# Swapping side chains on a nanobody against acyl carrier protein

The starting design is a 123-residue nanobody, and its target is a bacterial acyl carrier protein, the small, acidic carrier of growing fatty acid chains.

Target sequence: MVLEKLKKIISEQFDIDEENITMDSSFQDDLNADSLDLVELIMAIEDEFDLEVDDDEVDKIKTVGDAVEYIQKTTDLE

Starting nanobody: QVQLVESGGGLAKPGGSLRLSCVATGTISRHNIMGWYRQAPGKDRELVAEITLGKFREYADSVKGRFTISRDDAKNAVYLQMSDLKSEDTAVYYCNIISFYTVRGRIRRDDYWGQGTRVTVSS

The predicted pose of the binder on its target:
Amino acid sequence: MVLEKLKKIISEQFDIDEENITMDSSFQDDLNADSLDLVELIMAIEDEFDLEVDDDEVDKIKTVGDAVEYIQKTTDLE
Amino acid sequence: QVQLVESGGGLAKPGGSLRLSCVATGTISRHNIMGWYRQAPGKDRELVAEITLGKFREYADSVKGRFTISRDDAKNAVYLQMSDLKSEDTAVYYCNIISFYTVRGRIRRDDYWGQGTRVTVSS
């Protein structure tokens, strides 16, 4: 459920088909996120999952999989 | 009222170093981008470096490997460590903070600029 919701957010923001987004996709290297993209993505995640992303945890989130694991751990969602 | 106060500019020799500082007064959103731009005489203002969320950094090609941007969120401050300075780095340097908010489900932003601090690199 978390991955499916996250793929939708990423797909809409980056105009990429959901089928091309995997757990191993890197935000900077594979999705070409710039600073504006990252801010908007974090705000979209916080809104969708009703959480605040800790600045100290941001550097540990490199891939879509990292984001899924963070959201699952923080919210206890699947 | 958000105000940006820049410091650290001045005169340097080629190969020298300077550290620019910018401190914001007032309240800015935790979702922000802090950066440095520069404008040489007769040229358009150009991005030098920017930083988000404490970790993601972007640099102009002309300064990669020589300049380092950093931030201190407790102080609402952003810094530019300038090393191996060259004459082409001569410019007025401007601090910039873009602060993002959600208002009625829409992302809005406020764009703040400092007054500029002059950097001169010459023999």

All structures and binding outcomes here are computed, and none comes from an experiment. Numbering runs sequentially along each chain, without an antibody scheme. Target residues are labelled as such, and all others are the nanobody's.

The nanobody sits against a helical face, where target Leu36, Val39 and Met43 form a hydrophobic strip among acidic residues. CDR1 reaches target Glu46 through Arg30 and His31, CDR2 gathers around target Ser35 and extends to target Asp59, and CDR3 lays Phe100 across the strip. Each design is built on the baseline, the best so far, and compared with it.

## E50I and R109M

Glu50 in CDR2 hydrogen-bonds to target Ser35, while Arg109 in CDR3 only grazes target Leu36. With both swapped, predicted binding is about unchanged, and the baseline stays. Ile50 and Met109 merely brush those same residues. The hydrogen bond looks dispensable, though one swap could be masking the other.

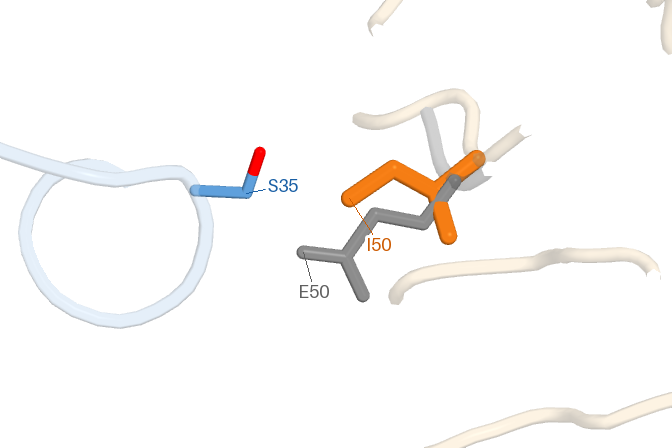
E50I beside target Ser35, with the old side chain gray, the new one orange and target residues blue. Each close-up shows one of several predicted models, with close polar atoms joined by dashes; only those that persist from model to model count as bonds in the text.

## E58D

Glu58 in CDR2 hydrogen-bonds to the backbone of target Ser35. Shortening it leaves the design level by the score, so the swap is not kept. Asp58 has no steady target contact, which suggests the bond contributes little.

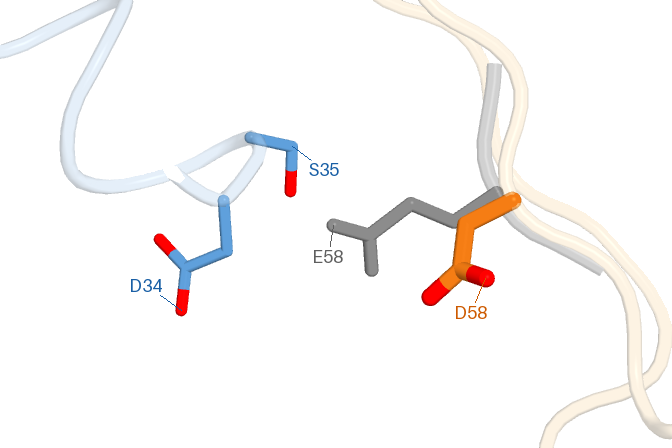
E58D with target Asp34 and Ser35.

## T52I

Thr52 in CDR2 rests against target Ser35 and Val39. The isoleucine design outperforms the baseline in silico by a wide margin and replaces it.

Ile52 itself keeps only the contact with target Ser35, and the gains appear nearby. Leu53 now meets target Val39 and Lys55 lies against target Asp55 and Val58, while Phe56 leaves target Ser35. Trading a hydroxyl for more hydrocarbon probably seats the whole loop better.

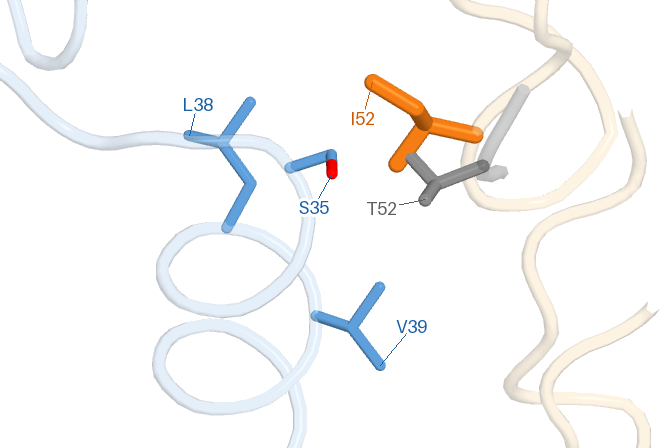
T52I with target Ser35, Leu38 and Val39.

## T102L

Thr102 in CDR3 makes only glancing contact with target Met43. Leucine makes no clear difference to predicted binding and is dropped. It reaches target Asp47, but a carboxylate probably offers a hydrophobic side chain little.

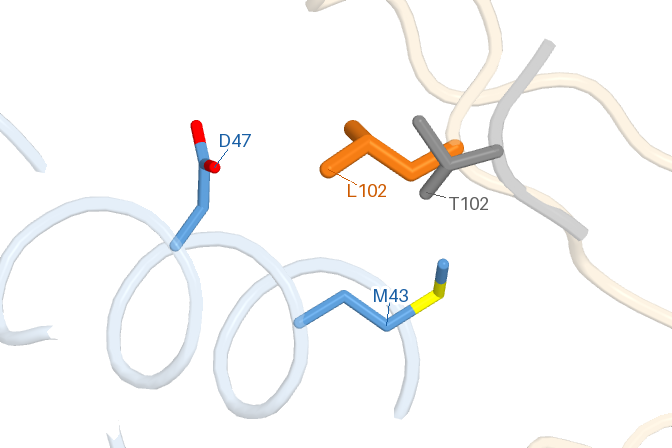
T102L with target Met43 and Asp47.

## F100Q

Phe100 in CDR3 spans target Leu36, Val39, Glu40 and Met43. With glutamine, the modelled interface deteriorates sharply. Gln100 retains only target Val39 and Met43, Ile107 loses target Met43, and Arg109 loses the salt bridge it makes to target Glu40 in the baseline. A polar amide seems a poor cover for this strip.

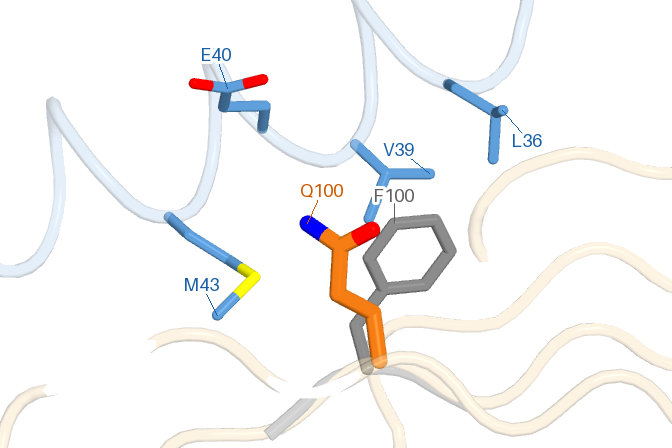
F100Q with target Leu36, Val39, Glu40 and Met43.

## F100V

The same ring, stretching from target Leu36 to Met43, now becomes valine. This design is inferior by the score. Val100 also holds only target Val39 and Met43, and Ile107 again loses target Met43. The penalty is milder than glutamine's, suggesting that both hydrophobicity and breadth count. Phe100 stays.

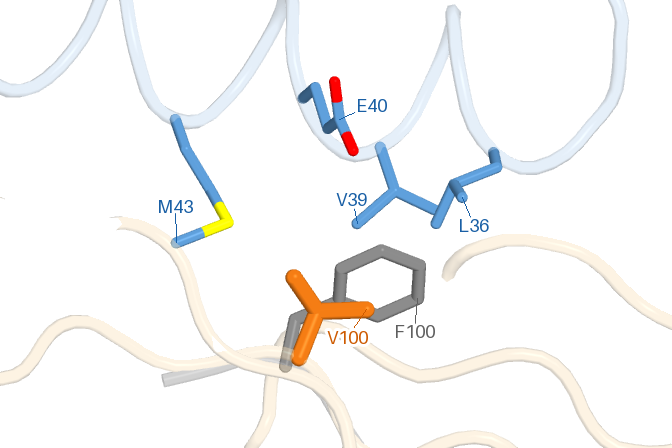
F100V with target Leu36, Val39, Glu40 and Met43.

## R30D and I52P

Arg30 in CDR1 forms a salt bridge with target Glu46 and a hydrogen bond to the backbone of target Val53, while Ile52 leans on target Ser35. Together the swaps are expected to reduce affinity, and neither is kept.

Asp30 has no stable partner. Pro52 still meets target Ser35, but Lys55 loses its hold on target Asp55, Asp56 and Val58. Charge reversal and a reshaped CDR2 are both plausible causes.

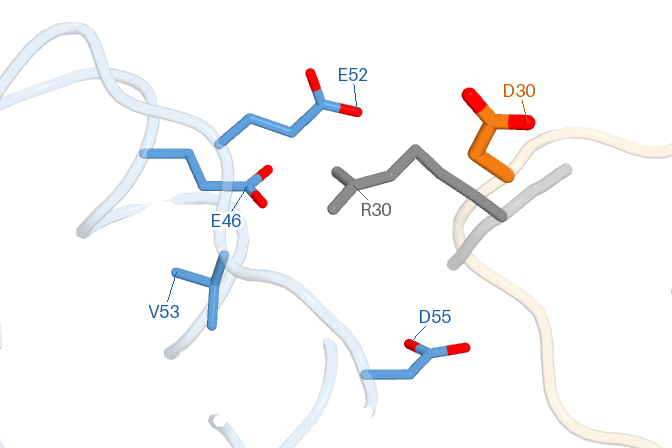
R30D with target Glu46, Glu52, Val53 and Asp55.

## L53A

Leu53 in CDR2 nestles among target Val39, Ile42 and Val58. Trimmed to alanine, the design underperforms in silico. Ala53 touches only target Asp55, and Lys55 loses its salt bridge to target Asp56. Ile52 picks up target Leu38 and Val39, but that apparently cannot replace leucine's filling of the hydrophobic patch. Leu53 remains.

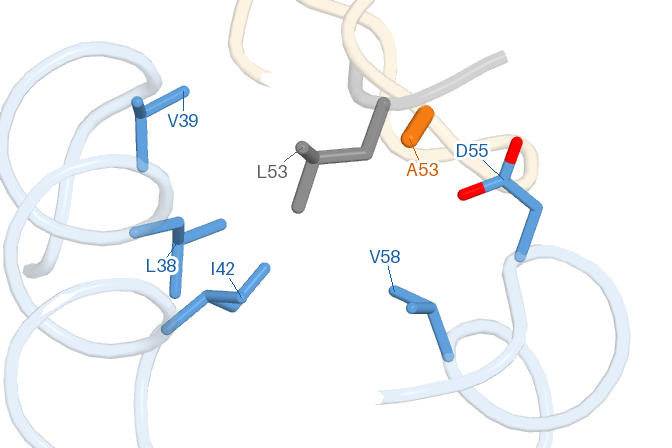
L53A with target Leu38, Val39, Ile42, Asp55 and Val58.

## N32L

Asn32 in CDR1 just skims target Val39. Leucine reduces predicted binding and is set aside. Leu32 makes no lasting target contact, and the contacts do not explain the loss. Asparagine may help shape the loop.

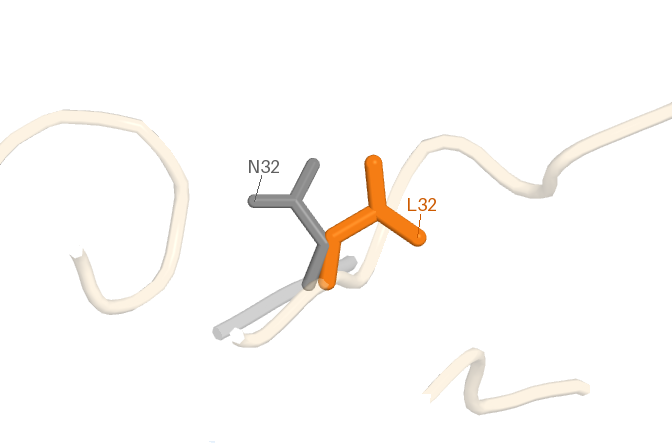
N32L, with no target residue close enough to be drawn.

## K55D

Lys55 in CDR2 lies along target Asp55 and Val58 and forms a salt bridge with target Asp56. With aspartate, the modelled interface deteriorates, so the baseline holds.

The nanobody's new Asp55 touches target Asp59 and makes a backbone hydrogen bond with it, while Leu53 loses target Val39. A negative charge among these target aspartates is probably repelled.

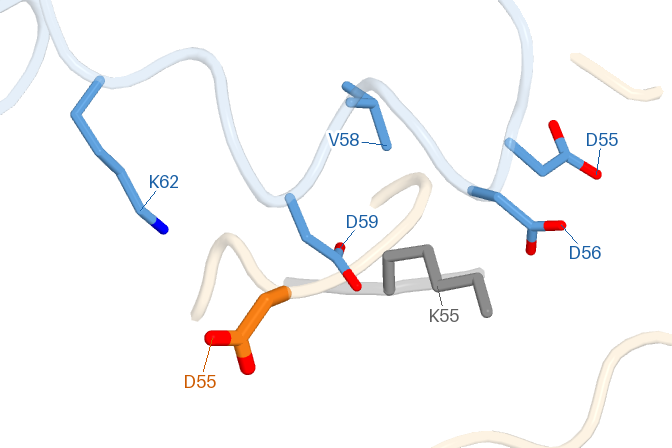
K55D with target Asp55, Asp56, Val58, Asp59 and Lys62.

## I52A

Ile52 sits against target Ser35. Alanine is inferior by the score and is not adopted. Ala52 hardly reaches target Ser35 or Val39, while Leu53 loses target Val39 and Lys55 loses target Asp55 and Asp56. Contacts gained with T52I come undone, supporting the idea that isoleucine's bulk positions its neighbours.

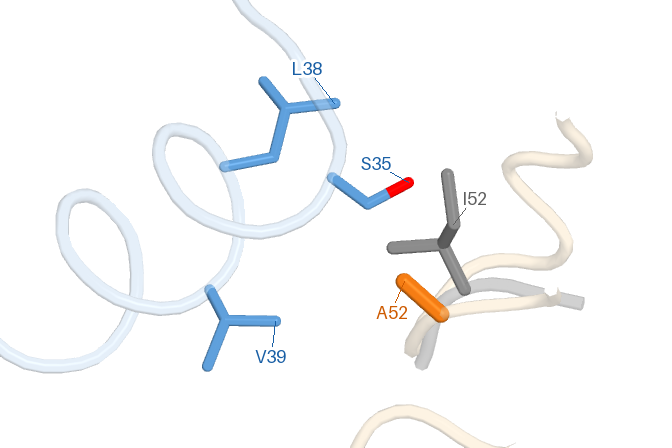
I52A with target Ser35, Leu38 and Val39.

## H31I

His31 in CDR1 lies against target Met43 and hydrogen-bonds to target Glu46. Isoleucine is expected to reduce affinity greatly, so histidine stays. Ile31 keeps target Met43 but cannot make the hydrogen bond. Ile33 and Arg109 also lose target Leu36, and Phe100 loses target Glu40. Histidine probably steadies the wider interface by pairing a flat packing surface with a polar edge.

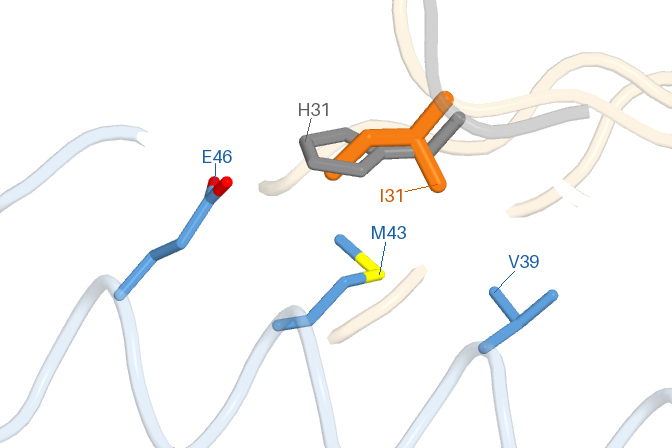
H31I with target Val39, Met43 and Glu46.

## I33V

Ile33 in CDR1 contacts target Ser35, Leu36 and Val39. The valine design underperforms in silico and is discarded. One carbon shorter, Val33 reaches only target Ser35, and Arg109 loses target Leu36. That carbon seems necessary to reach the hydrophobic strip.

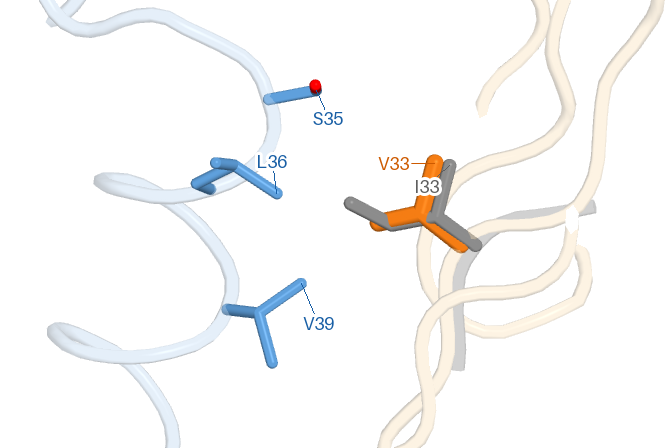
I33V with target Ser35, Leu36 and Val39.

## R109G

In the current baseline, Arg109 rests on target Leu36 and pairs its charge with target Glu40. Glycine lowers predicted binding steeply, and arginine is retained. Gly109 has no steady contact, and Phe100 loses target Glu40.

Methionine was tolerated here alongside E50I, when Arg109 was scarcely engaged. The loss may therefore reflect the missing long side chain or added loop flexibility as well as the missing charge.

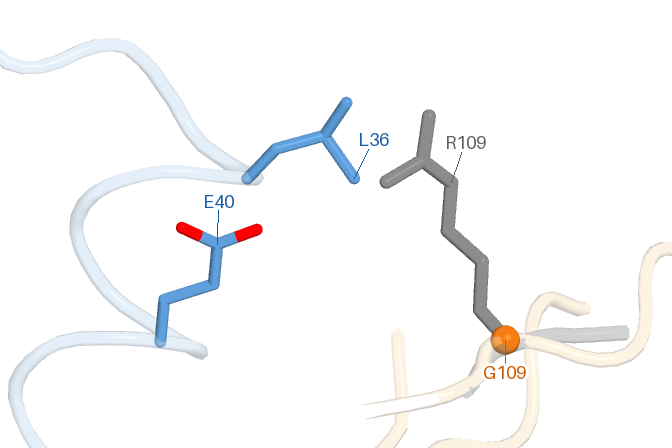
R109G with target Leu36 and Glu40.

## R30Q

Arg30 bridges to target Glu46 and hydrogen-bonds to the backbone of target Val53. With glutamine, the design is inferior by the score, leaving the baseline in place. Gln30, like Asp30 earlier, finds no stable contact. This acidic edge appears to favor a long, positive side chain.

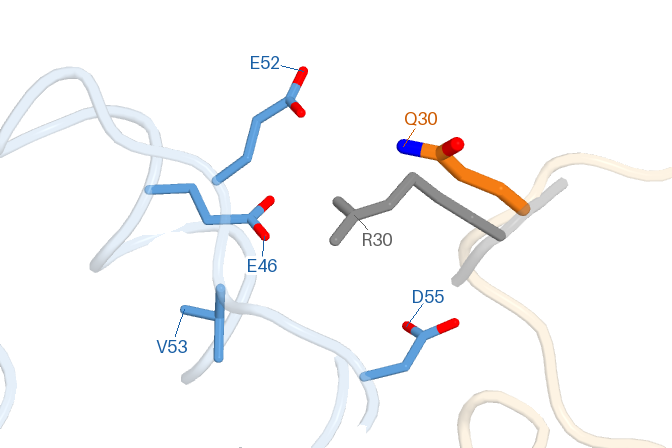
R30Q with target Glu46, Glu52, Val53 and Asp55.

## K55R

Lys55 touches target Asp55 and Val58 and pairs with target Asp56. Arginine leaves predicted binding essentially unchanged and is not carried forward. Arg55 preserves those contacts and adds a salt bridge to target Asp59. Exposed ion pairs often return little, since both partners must shed water.

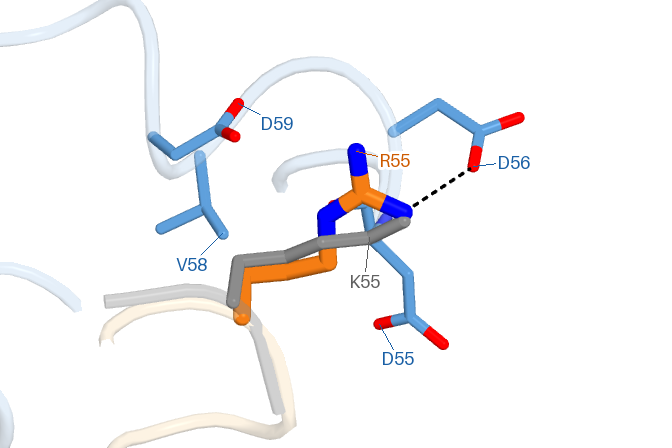
K55R with target Asp55, Asp56, Val58 and Asp59.

## K55S and E58N

Lys55 still contacts target Asp55, Asp56 and Val58, while Glu58 now only brushes target Gln28. With both swaps, the modelled interface improves, and this design becomes the baseline.

Ser55 touches target Asp59 and hydrogen-bonds to the backbones of target Asp55 and Asp59. Asn58 grazes target Gln28 and Ser35. The design may benefit from serine's close hydrogen bonds, from shedding glutamate's charge near an acidic target, or from both. Either way, position 55 can do without a positive charge.

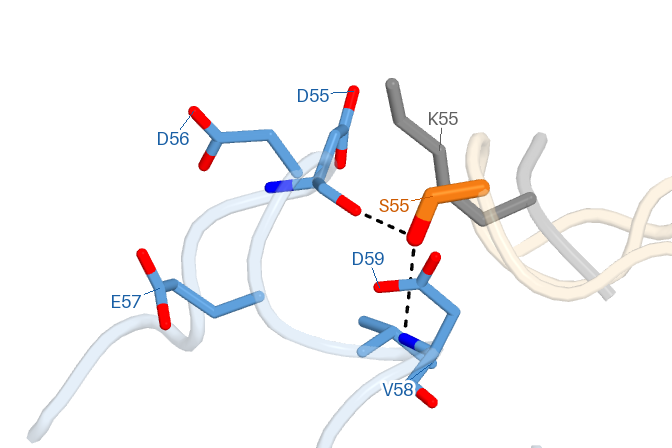
K55S with target Asp55, Asp56, Glu57, Val58 and Asp59.

## F56I

Phe56 in CDR2 lies against target Gln28 and Asp59. Isoleucine is expected to enhance affinity and joins the baseline. Ile56 trades target Gln28 for Val58 and keeps target Asp59, although Ser55 no longer rests against that aspartate. The branched side chain probably fits better beside the hydrophobic patch that Leu53 occupies.

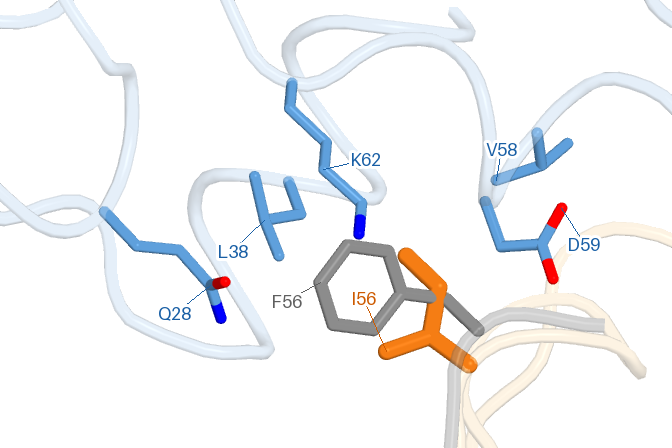
F56I with target Gln28, Leu38, Val58, Asp59 and Lys62.

## I52A and N58H

Ile52 contacts target Ser35, which Asn58 only skims. The paired swaps underperform badly in silico, and the baseline stands.

His58 gains a hydrogen bond to target Ser35, but Ala52 makes only faint contact. Ser55 loses its bond to the backbone of target Asp55, and Ile56 loses target Val58. I52A was unfavorable alone on an earlier baseline and likely contributes, while histidine's share is unknown.

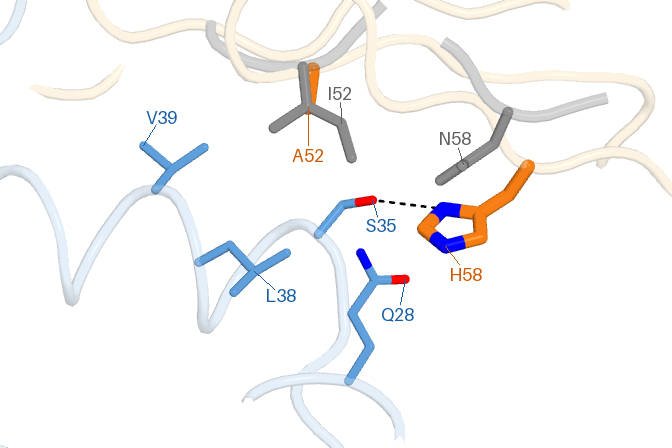
I52A and N58H with target Gln28, Ser35, Leu38 and Val39.

## The final design

The best design carries T52I, K55S, F56I and E58N, all in CDR2. It is far superior to the start by the score, and its interface is predicted with confidence.

Final nanobody: QVQLVESGGGLAKPGGSLRLSCVATGTISRHNIMGWYRQAPGKDRELVAEIILGSIRNYADSVKGRFTISRDDAKNAVYLQMSDLKSEDTAVYYCNIISFYTVRGRIRRDDYWGQGTRVTVSS

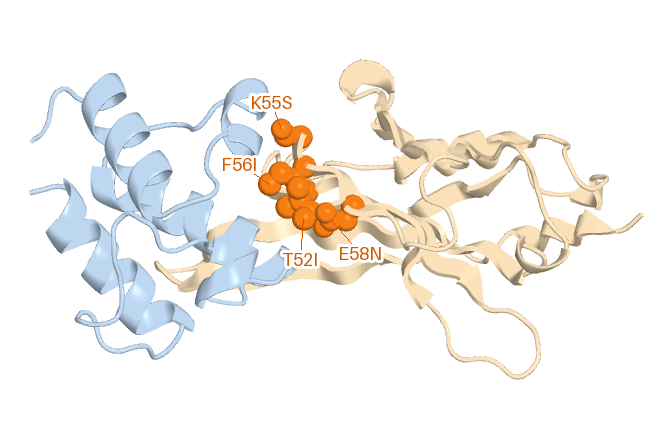
The final complex, with the target pale blue, the nanobody pale orange and side chains that differ from the start as orange spheres.

## What this target wants

The predictions favor broad hydrophobic coverage of target Leu36, Val39 and Met43, supplied by the ring of Phe100 and the full length of Ile33. In CDR2 they favor bulky aliphatic side chains: Ile52 at target Ser35, Leu53 among target Val39, Ile42 and Val58, and Ile56 beside target Val58.

Around that core, they favor positive Arg30 and hydrogen-bonding His31 at target Glu46, and the long Arg109 across target Leu36 and Glu40. Small, neutral Ser55 and Asn58 are favored as a pair.

The changes to avoid, by these predictions, are shrinking the hydrophobic side chains at 33, 52, 53 or 100, putting a polar amide at 100, stripping position 109 to glycine, and placing a negative charge at 55. Giving up the partners of target Glu46 or replacing Asn32 with leucine is also disfavored. Extra peripheral contacts, such as those from Leu102 or Arg55, bring no clear predicted gain.